# A nanobody against 50S ribosomal protein L29

Target, 50S ribosomal protein L29 from Emdodecavirus: MSDVFAAKQKAIAANYDKSLTLEEKRQAWRNVLMACHTERLEASKLKYGMSYARDVRLGDTEWDAKAQIETITKMIVKQRAAEKAAA

Starting nanobody: QVQLVESGGGLVQAGGSLRLSCAASGRIFRHKDMAWFRQAPGKEREFVAAVTWDGSTNYADSVKGRFTISRDNAKNTVFLQMNSLKPEDTAVYYCAASYGLGDNFDDYAAPYWGQGTQVTVSS

Backbone model:
């Protein structure tokens, strides 16, 4: 299991976990991006680099993580605005 | 940038049936929960049905027993079979995708939405 796979599974689980804050969910997806960056960095040290299939899989994961982060960020902004209005 | 495409909407008499389809890119569809939402004129968008990536389903109370959501992972397609249609089912129906659509997100939280398909049920 790659660190990327583990990080993605944890982020998906976090989205379903009602005990987590939106900030914690967003951080879980940011951790996915960090794991992808680490894997690309480690692959850059290899003689032959990264395979096409591995590169595509990482790209798909990065795209999903960025989309999740953007969406959760919009939810955080909405939540904070609602909290400020209620205060 | 729209990557979900709904189809199958139209005009139907009350009591009739329609089947909506939502075609998704493999990139969007892979390992995501899929859902249908609808919006009637002058009303807020409301949840209709969801199917998780592993096949579990969830329905709004107003459609239970009449609507069935399903997915075909080989074709990257989600379906909504709508039976016993009523005039109050008239709306634009939207396909959406995310991880955890029906839990901690409102309808603006899903990162992927289609452009919608009109369903009109005449009395």
């Amino acid at each position: 299991m790659s660190d990327v796979f583990a990080a993605k599974q944890k982020a998906i689980a976090a989205n379903y976990d009602k005990s987590l804050t939106l900030e914690e969910k967003r951080q879980a997806w940011r951790n996915v991006l960090m794991a992808c960056h680490t894997e690309r960095l480690e692959a850059s040290k290899l003689k032959y680099g990264m395979s096409y299939a591995r590169d595509v899989r990482l790209g798909d994961t990065e795209w999903d993580a960025k989309a999740q982060i953007e969406t959760i960020t919009k939810m955080i902004v909405k939540q904070r605005a609602a909290e400020k209005a209620a205060a | 940038q729209v990557q979900l495409v709904e189809s199958g909407g139209g005009l139907v008499q009350a009591g009739g049936s329609l089947r909506l389809s939502c075609a998704a890119s493999g990139r969007i569809f892979r390992h995501k929960d899929m859902a249908w939402f609808r919006q009637a004129p002058g009303k807020e968008r409301e949840f209709v049905a969801a199917v998780t990536w592993d096949g579990s389903t969830n329905y709004a109370d107003s459609v239970k027993g009449r609507f069935t959501i399903s997915r075909d992972n080989a074709k990257n397609t989600v379906f909504l079979q709508m039976n016993s249609l009523k005039p109050e089912d008239t709306a634009v129906y939207y396909c959406a995708a995310s991880y955890g659509l029906g839990d901690n997100f409102d309808d603006y939280a899903a990162p992927y939405w289609g452009q919608g398909t009109q369903v009109t049920v005449s009395s």

The site is mostly helical. One side presents the target's acidic Asp60 and Asp64 with Trp63, Gln68 and Met75; the other presents Asn15, Tyr16 and a loop carrying Lys18. The nanobody, numbered sequentially rather than by an antibody scheme, engages it through CDR1 and CDR3. All structures and binding effects here come from computation, with nothing measured.

## D33S/Y112G

Predicted binding by the D33S/Y112G mutant trails that of the starting design. Asp33 in CDR1 hydrogen-bonds to target Tyr16, while Tyr112 in CDR3 lies against target Trp63 and Ala67 and hydrogen-bonds to Asp64. Both replacements are smaller, and the mutant cannot be placed reliably.

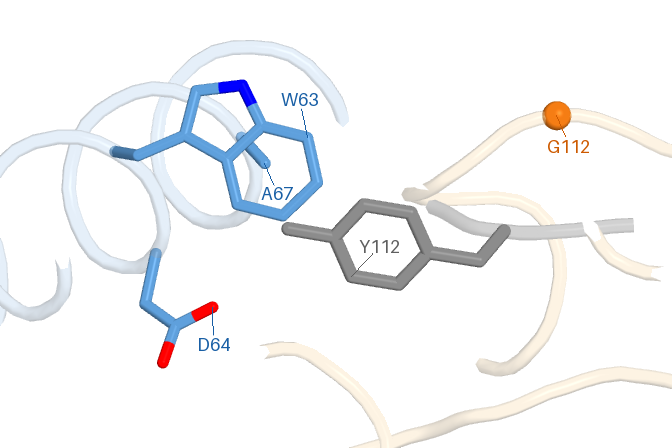
Y112G near target Trp63, Asp64 and Ala67, with the old side chain gray, the new orange and the target blue. Dashes in these pictures mark polar contacts in a single prediction; a bond that most other predictions lack is treated as absent in the text.

## I28L/Y99I

I28L/Y99I is a predicted loss for binding. Ile28 in CDR1 rests on target Trp63. Tyr99 in CDR3 contacts the target's Ile12, Trp29 and Gln68 and hydrogen-bonds to Asn15 and Asp64. Isoleucine has neither ring nor hydroxyl, a plausible cost, though the uncertain pose leaves Leu28 under suspicion too.

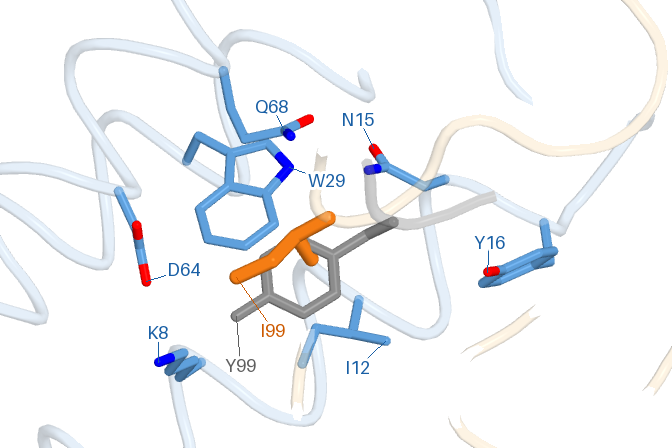
Y99I with target Ile12, Trp29 and Asp64.

## D33I

With D33I, predicted binding goes down and no dependable pose emerges. Isoleucine cannot accept a hydrogen bond from target Tyr16, so I infer that hydrophobic bulk is a poor substitute for the carboxylate.

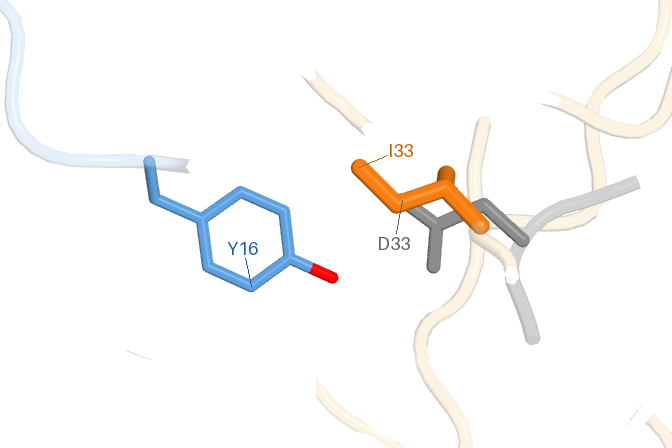
D33I beside target Tyr16.

## R27L/F105I

Modelled binding is impaired under R27L/F105I, and the pose is unresolved. Arg27 in CDR1 lies along target Trp63, salt-bridges to Asp60 and hydrogen-bonds to the Gly59 backbone; leucine can form neither polar link. Phe105 in CDR3 has no persistent contact but could influence loop shape.

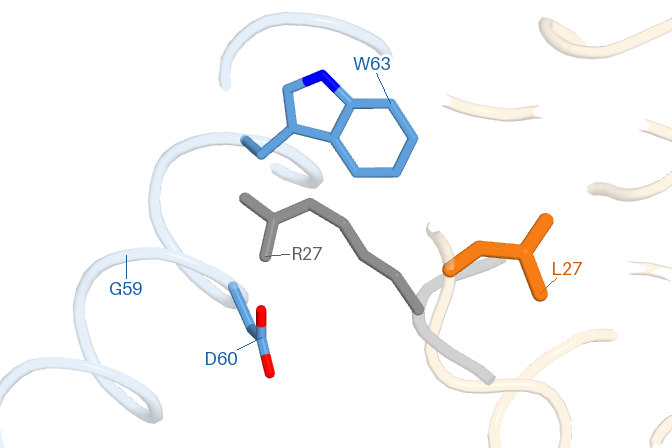
R27L near target Gly59, Asp60 and Trp63.

## Y99W/G100M/D103Y

The Y99W/G100M/D103Y mutant falls behind the starting design in predicted binding. It enlarges three CDR3 residues: Tyr99, Gly100, whose backbone hydrogen-bonds to target Tyr16, and Asp103, which pairs with target Lys18. Without a trustworthy pose, crowding and lost charge cannot be told apart.

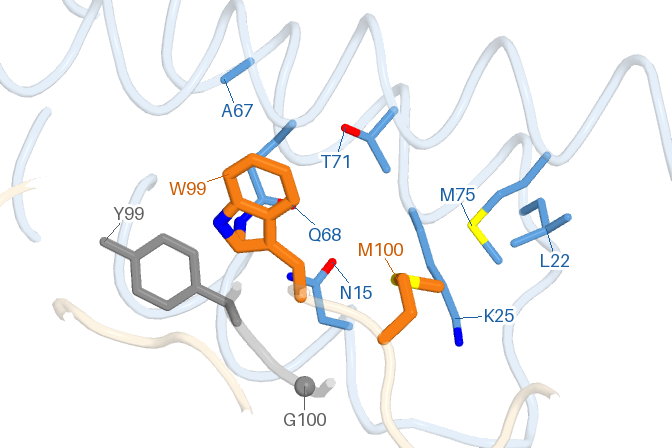
Y99W/G100M with target Asn15, Lys25 and Gln68.

## A109G

A109G is a computed loss for binding, with no settled pose. Ala109 in CDR3 sits against target Met75. Glycine removes that methyl group and frees the backbone, and either effect could matter.

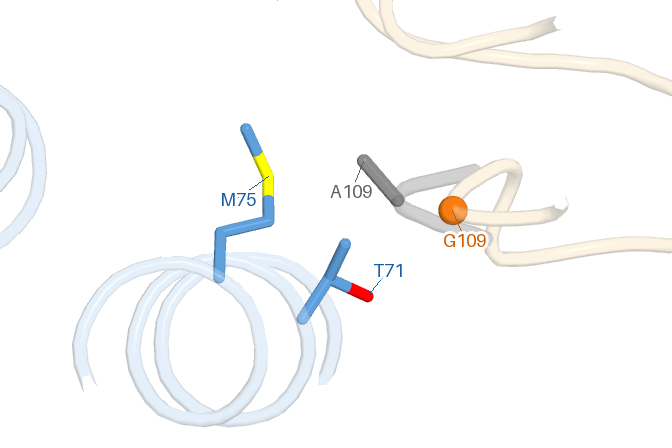
A109G near target Thr71 and Met75.

## R27Y/D103Y

For R27Y/D103Y, expected binding drops and the docking is again uncertain. Neutral tyrosines cannot keep the salt bridges to target Asp60 and Lys18, which may be the reason.

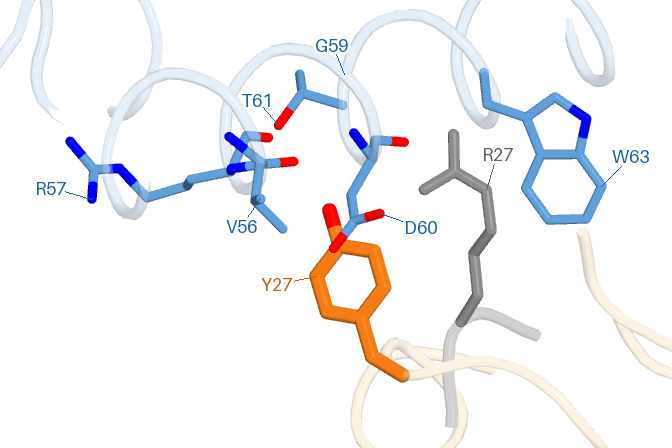
R27Y near target Asp60 and Trp63.

## D107L/A109P/A110V

Predicted binding is improved under D107L/A109P/A110V, all in CDR3, and this becomes the best design so far. The pose shifts. Pro109 meets the target's Asn15, Thr71 and Ile72, where alanine met Met75. Leu107 makes a backbone hydrogen bond to target Lys25, where aspartate had no lasting contact, and Val110 only grazes Thr71, as alanine did.

The binder's Pro111 gains target Gln68, while Asp103 loses its bridge to Lys18. Proline may both stiffen the loop and fit the helical surface, but the three mutations share the credit.

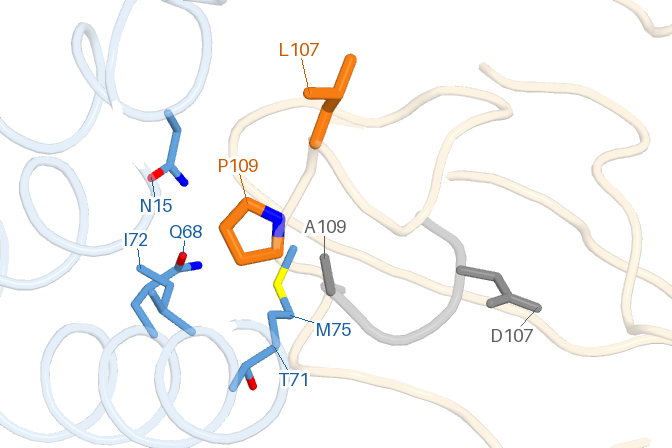
A109P and D107L with target Asn15, Thr71 and Ile72.

## F105G

Predicted binding by the F105G mutant surpasses that of the best design so far, and the mutation is kept. Phe105 only brushed target Met75, and glycine makes no regular contact. The binder's Asp103 regains target Lys18 as Leu107 loses its hydrogen bond to Lys25, suggesting that the benefit comes from the loop resettling.

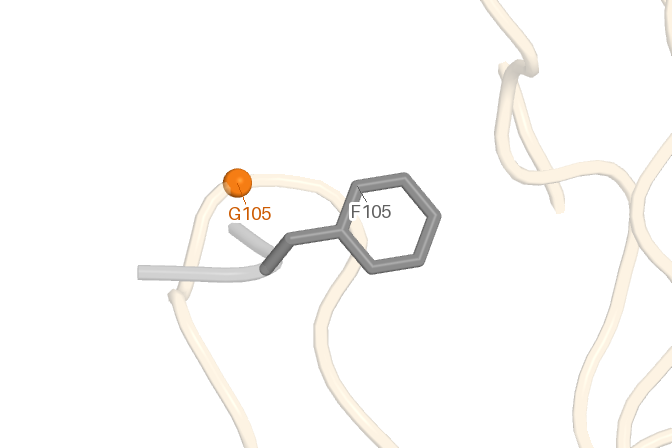
F105G, with no target residue close enough to draw.

## D33L/W53I/Y99R

D33L/W53I/Y99R is a large predicted loss, with no credible pose. It removes the carboxylate that bonds to target Tyr16 and the ring that lies against target Ile12 and Trp29. Trp53 in CDR2 has no consistent contact, and its share is unknown.

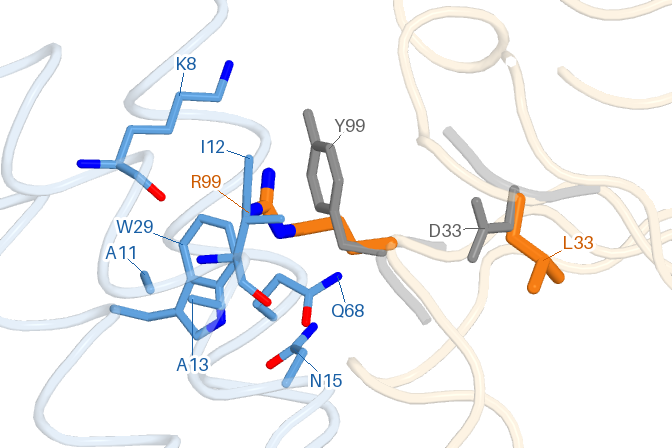
Y99R and D33L with target Ile12, Asn15 and Trp29.

## L107Q/P111L

With L107Q/P111L, computed binding falls steeply and the placement is unreliable. Leu107 only skims the target's Lys25 and Met75, whereas Pro111 sits on Ala67 and Gln68. I suspect the loss of that compact, rigid ring, though it is not tested alone.

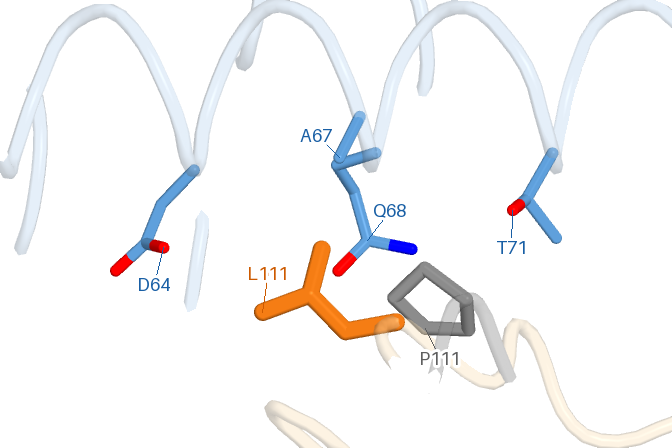
P111L near target Ala67 and Gln68.

## D106Y/P109A

Expected binding is badly impaired under D106Y/P109A, and no clear pose remains. Asp106 in CDR3 salt-bridges to target Lys18 at this stage, and Pro109 fits against target Asn15 and Ile72. Losing the charge or the ring could each explain it.

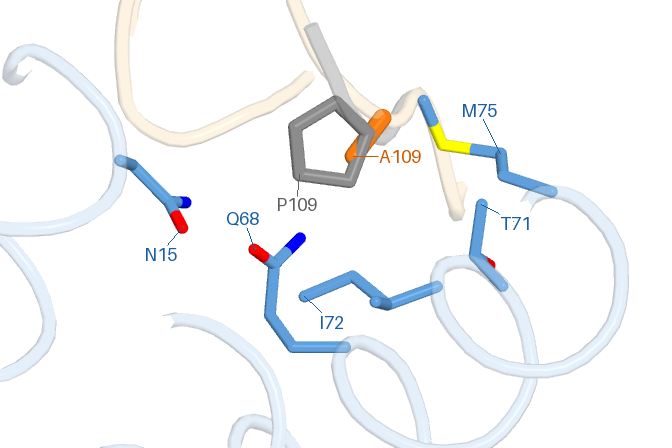
P109A near target Asn15 and Ile72.

## R27K/G100M/D106Y

The R27K/G100M/D106Y mutant lags far behind the best design so far in predicted binding, with an indeterminate pose. Lys27 keeps a positive charge for target Asp60 but lacks the flat guanidinium group. Met100 adds bulk beside target Tyr16, and Tyr106 gives up the Lys18 bridge.

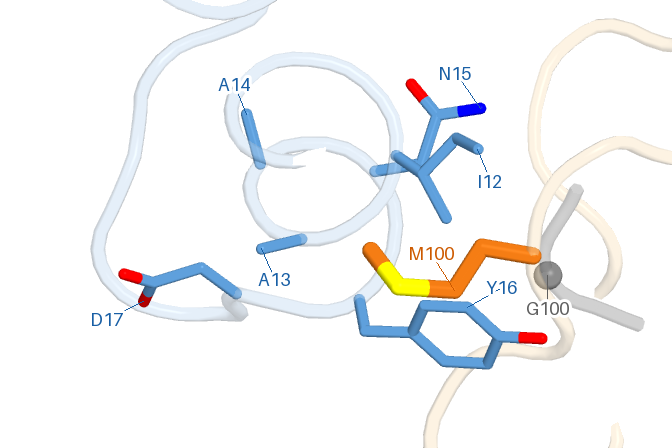
G100M near target Asn15, Tyr16 and Asp17.

## G100R

G100R alone is a large modelled loss and leaves the docking in doubt. Gly100 binds target Tyr16 through its backbone. Taken with the methionine mutants, this suggests little room for a long side chain, or a conformation that needs glycine.

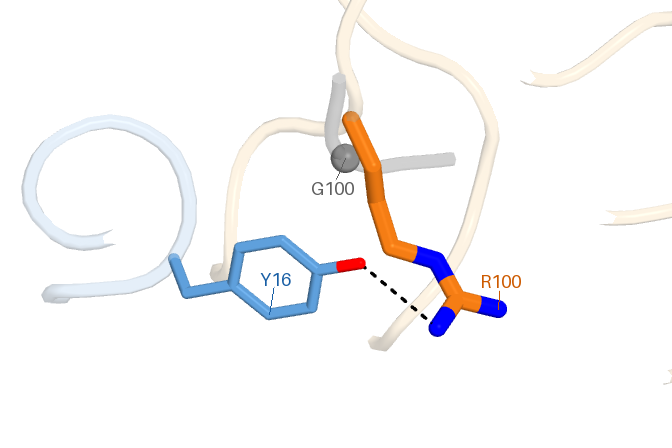
G100R beside target Tyr16.

## R27P/Y108M

For R27P/Y108M, predicted binding goes down sharply. Pro27 loses the salt bridge to target Asp60 and only grazes Trp63. In CDR3, Tyr108 lay against target Asn15 and Tyr16, whereas methionine just brushes Asn15 and Met75. Both positions lose contact.

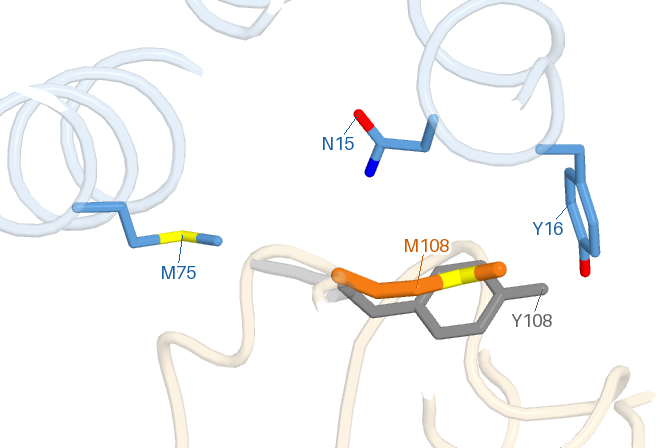
Y108M with target Asn15, Tyr16 and Met75.

## Y108T

Computed binding is improved under Y108T, which is carried forward. Threonine also gives up the ring's packing and only skims target Asn15 and Met75, so the contacts do not explain the gain. Since the ring is dispensable, Pro27 looks the likelier problem in the previous mutant, although methionine may behave differently from threonine.

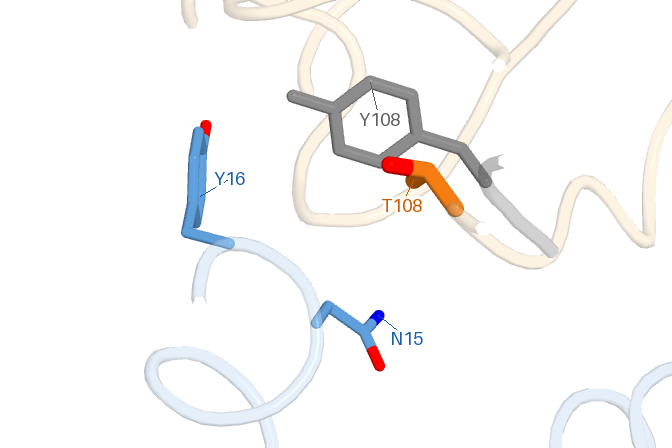
Y108T beside target Asn15 and Tyr16.

## R27H/T52I/V110H

Predicted binding by the R27H/T52I/V110H mutant falls far short of the best design so far, and the pose is undetermined. Histidine, shorter and mostly neutral, is unlikely to keep Arg27's bridge to target Asp60. Thr52 in CDR2 and Val110 only graze target Tyr16 and Thr71, respectively, but their replacements could also contribute.

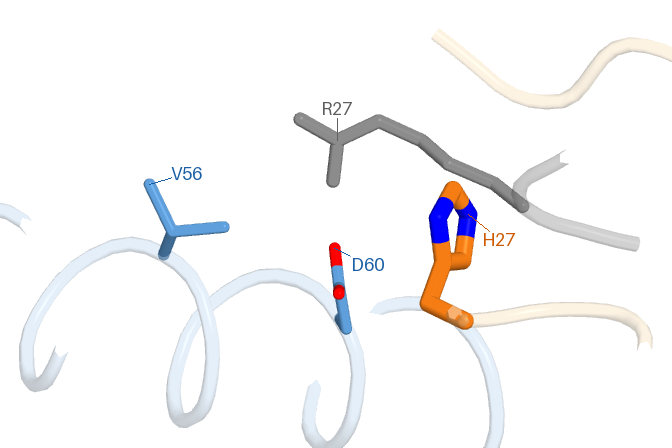
R27H near target Val56 and Asp60.

## N104V/L107D

N104V/L107D is a predicted gain for binding and is adopted. Leu107, by now resting on target Leu22, reverts to aspartate, which lies against Lys25 and forms a salt bridge. Val104 lightly touches target Lys18, where asparagine had no stable contact. Asp107 had no steady partner at the start, so the remodelled loop seems to bring Lys25 within reach, though Val104 may also help.

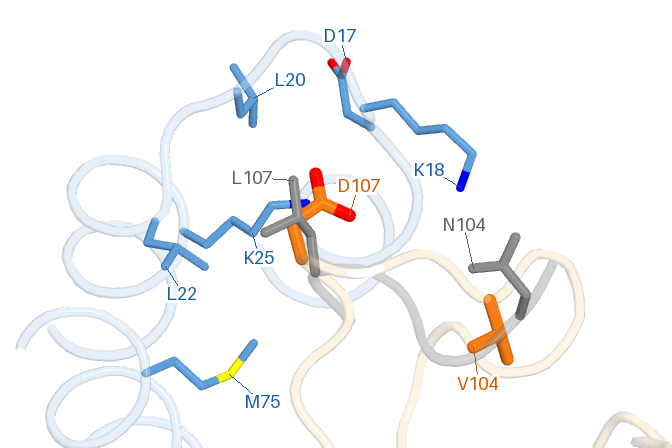
L107D and N104V with target Lys18, Leu22 and Lys25.

## Y99R

With Y99R, expected binding drops heavily and no convincing pose is found. Tyr99 lies among the target's Lys8, Ile12, Trp29 and Asp64, hydrogen-bonding to Lys8, Asp64 and, through its backbone, Asn15. Arginine could pair with Asp64, but probably fits the hydrophobic surface poorly and repels Lys8.

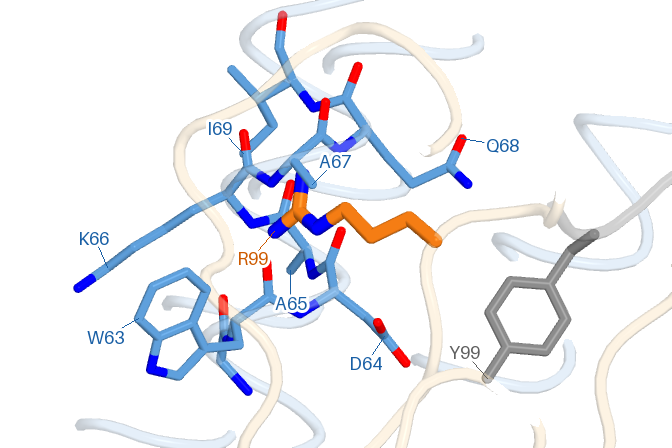
Y99R near target Trp63, Asp64 and Gln68.

## What this target wants from a binder

The best design overall carries N104V/F105G/Y108T/A109P/A110V. Its predicted binding is far better than at the start, and its interface is modelled with confidence.

Final nanobody: QVQLVESGGGLVQAGGSLRLSCAASGRIFRHKDMAWFRQAPGKEREFVAAVTWDGSTNYADSVKGRFTISRDNAKNTVFLQMNSLKPEDTAVYYCAASYGLGDVGDDTPVPYWGQGTQVTVSS

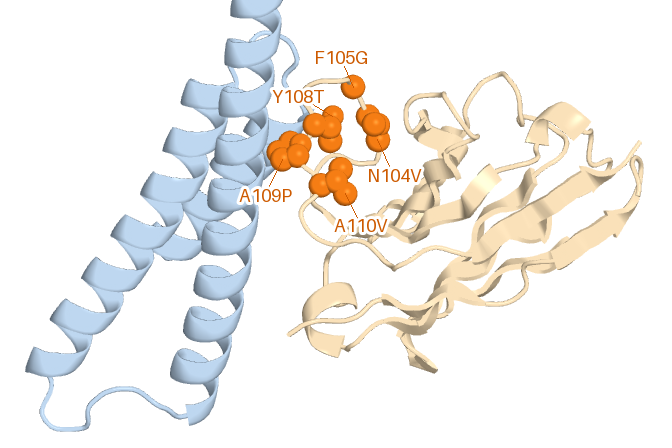
The final complex, target pale blue and binder pale orange, with side chains that differ from the start as orange spheres.

The predictions favor matching charge on both sides of the site. The binder's Arg30 and Lys32 pair with target Asp60 and Asp64, while its Asp103 and Asp107 pair with target Lys18 and Lys25. Arg27 ends up lying against target Asp60 and Trp63; every mutant replacing it fares worse, although it is never changed alone.

Single mutations support keeping Tyr99 against target Ile12 and Trp29, Asp33 for target Tyr16, and glycine at 100, even though Gly102 finally supplies the backbone bond to Tyr16. Along the target's helix, the models favor compact Pro109 and Pro111 against Ile72, Ala67 and Gln68, with Ser98 and Tyr112 hydrogen-bonding to Gln68 and Asp64.

They prefer glycine at 105 and threonine at 108 to the original aromatics. They argue against a hydrophobic residue at 33, arginine at 99, a long side chain at 100 and, less directly, trading salt-bridging residues for tyrosine.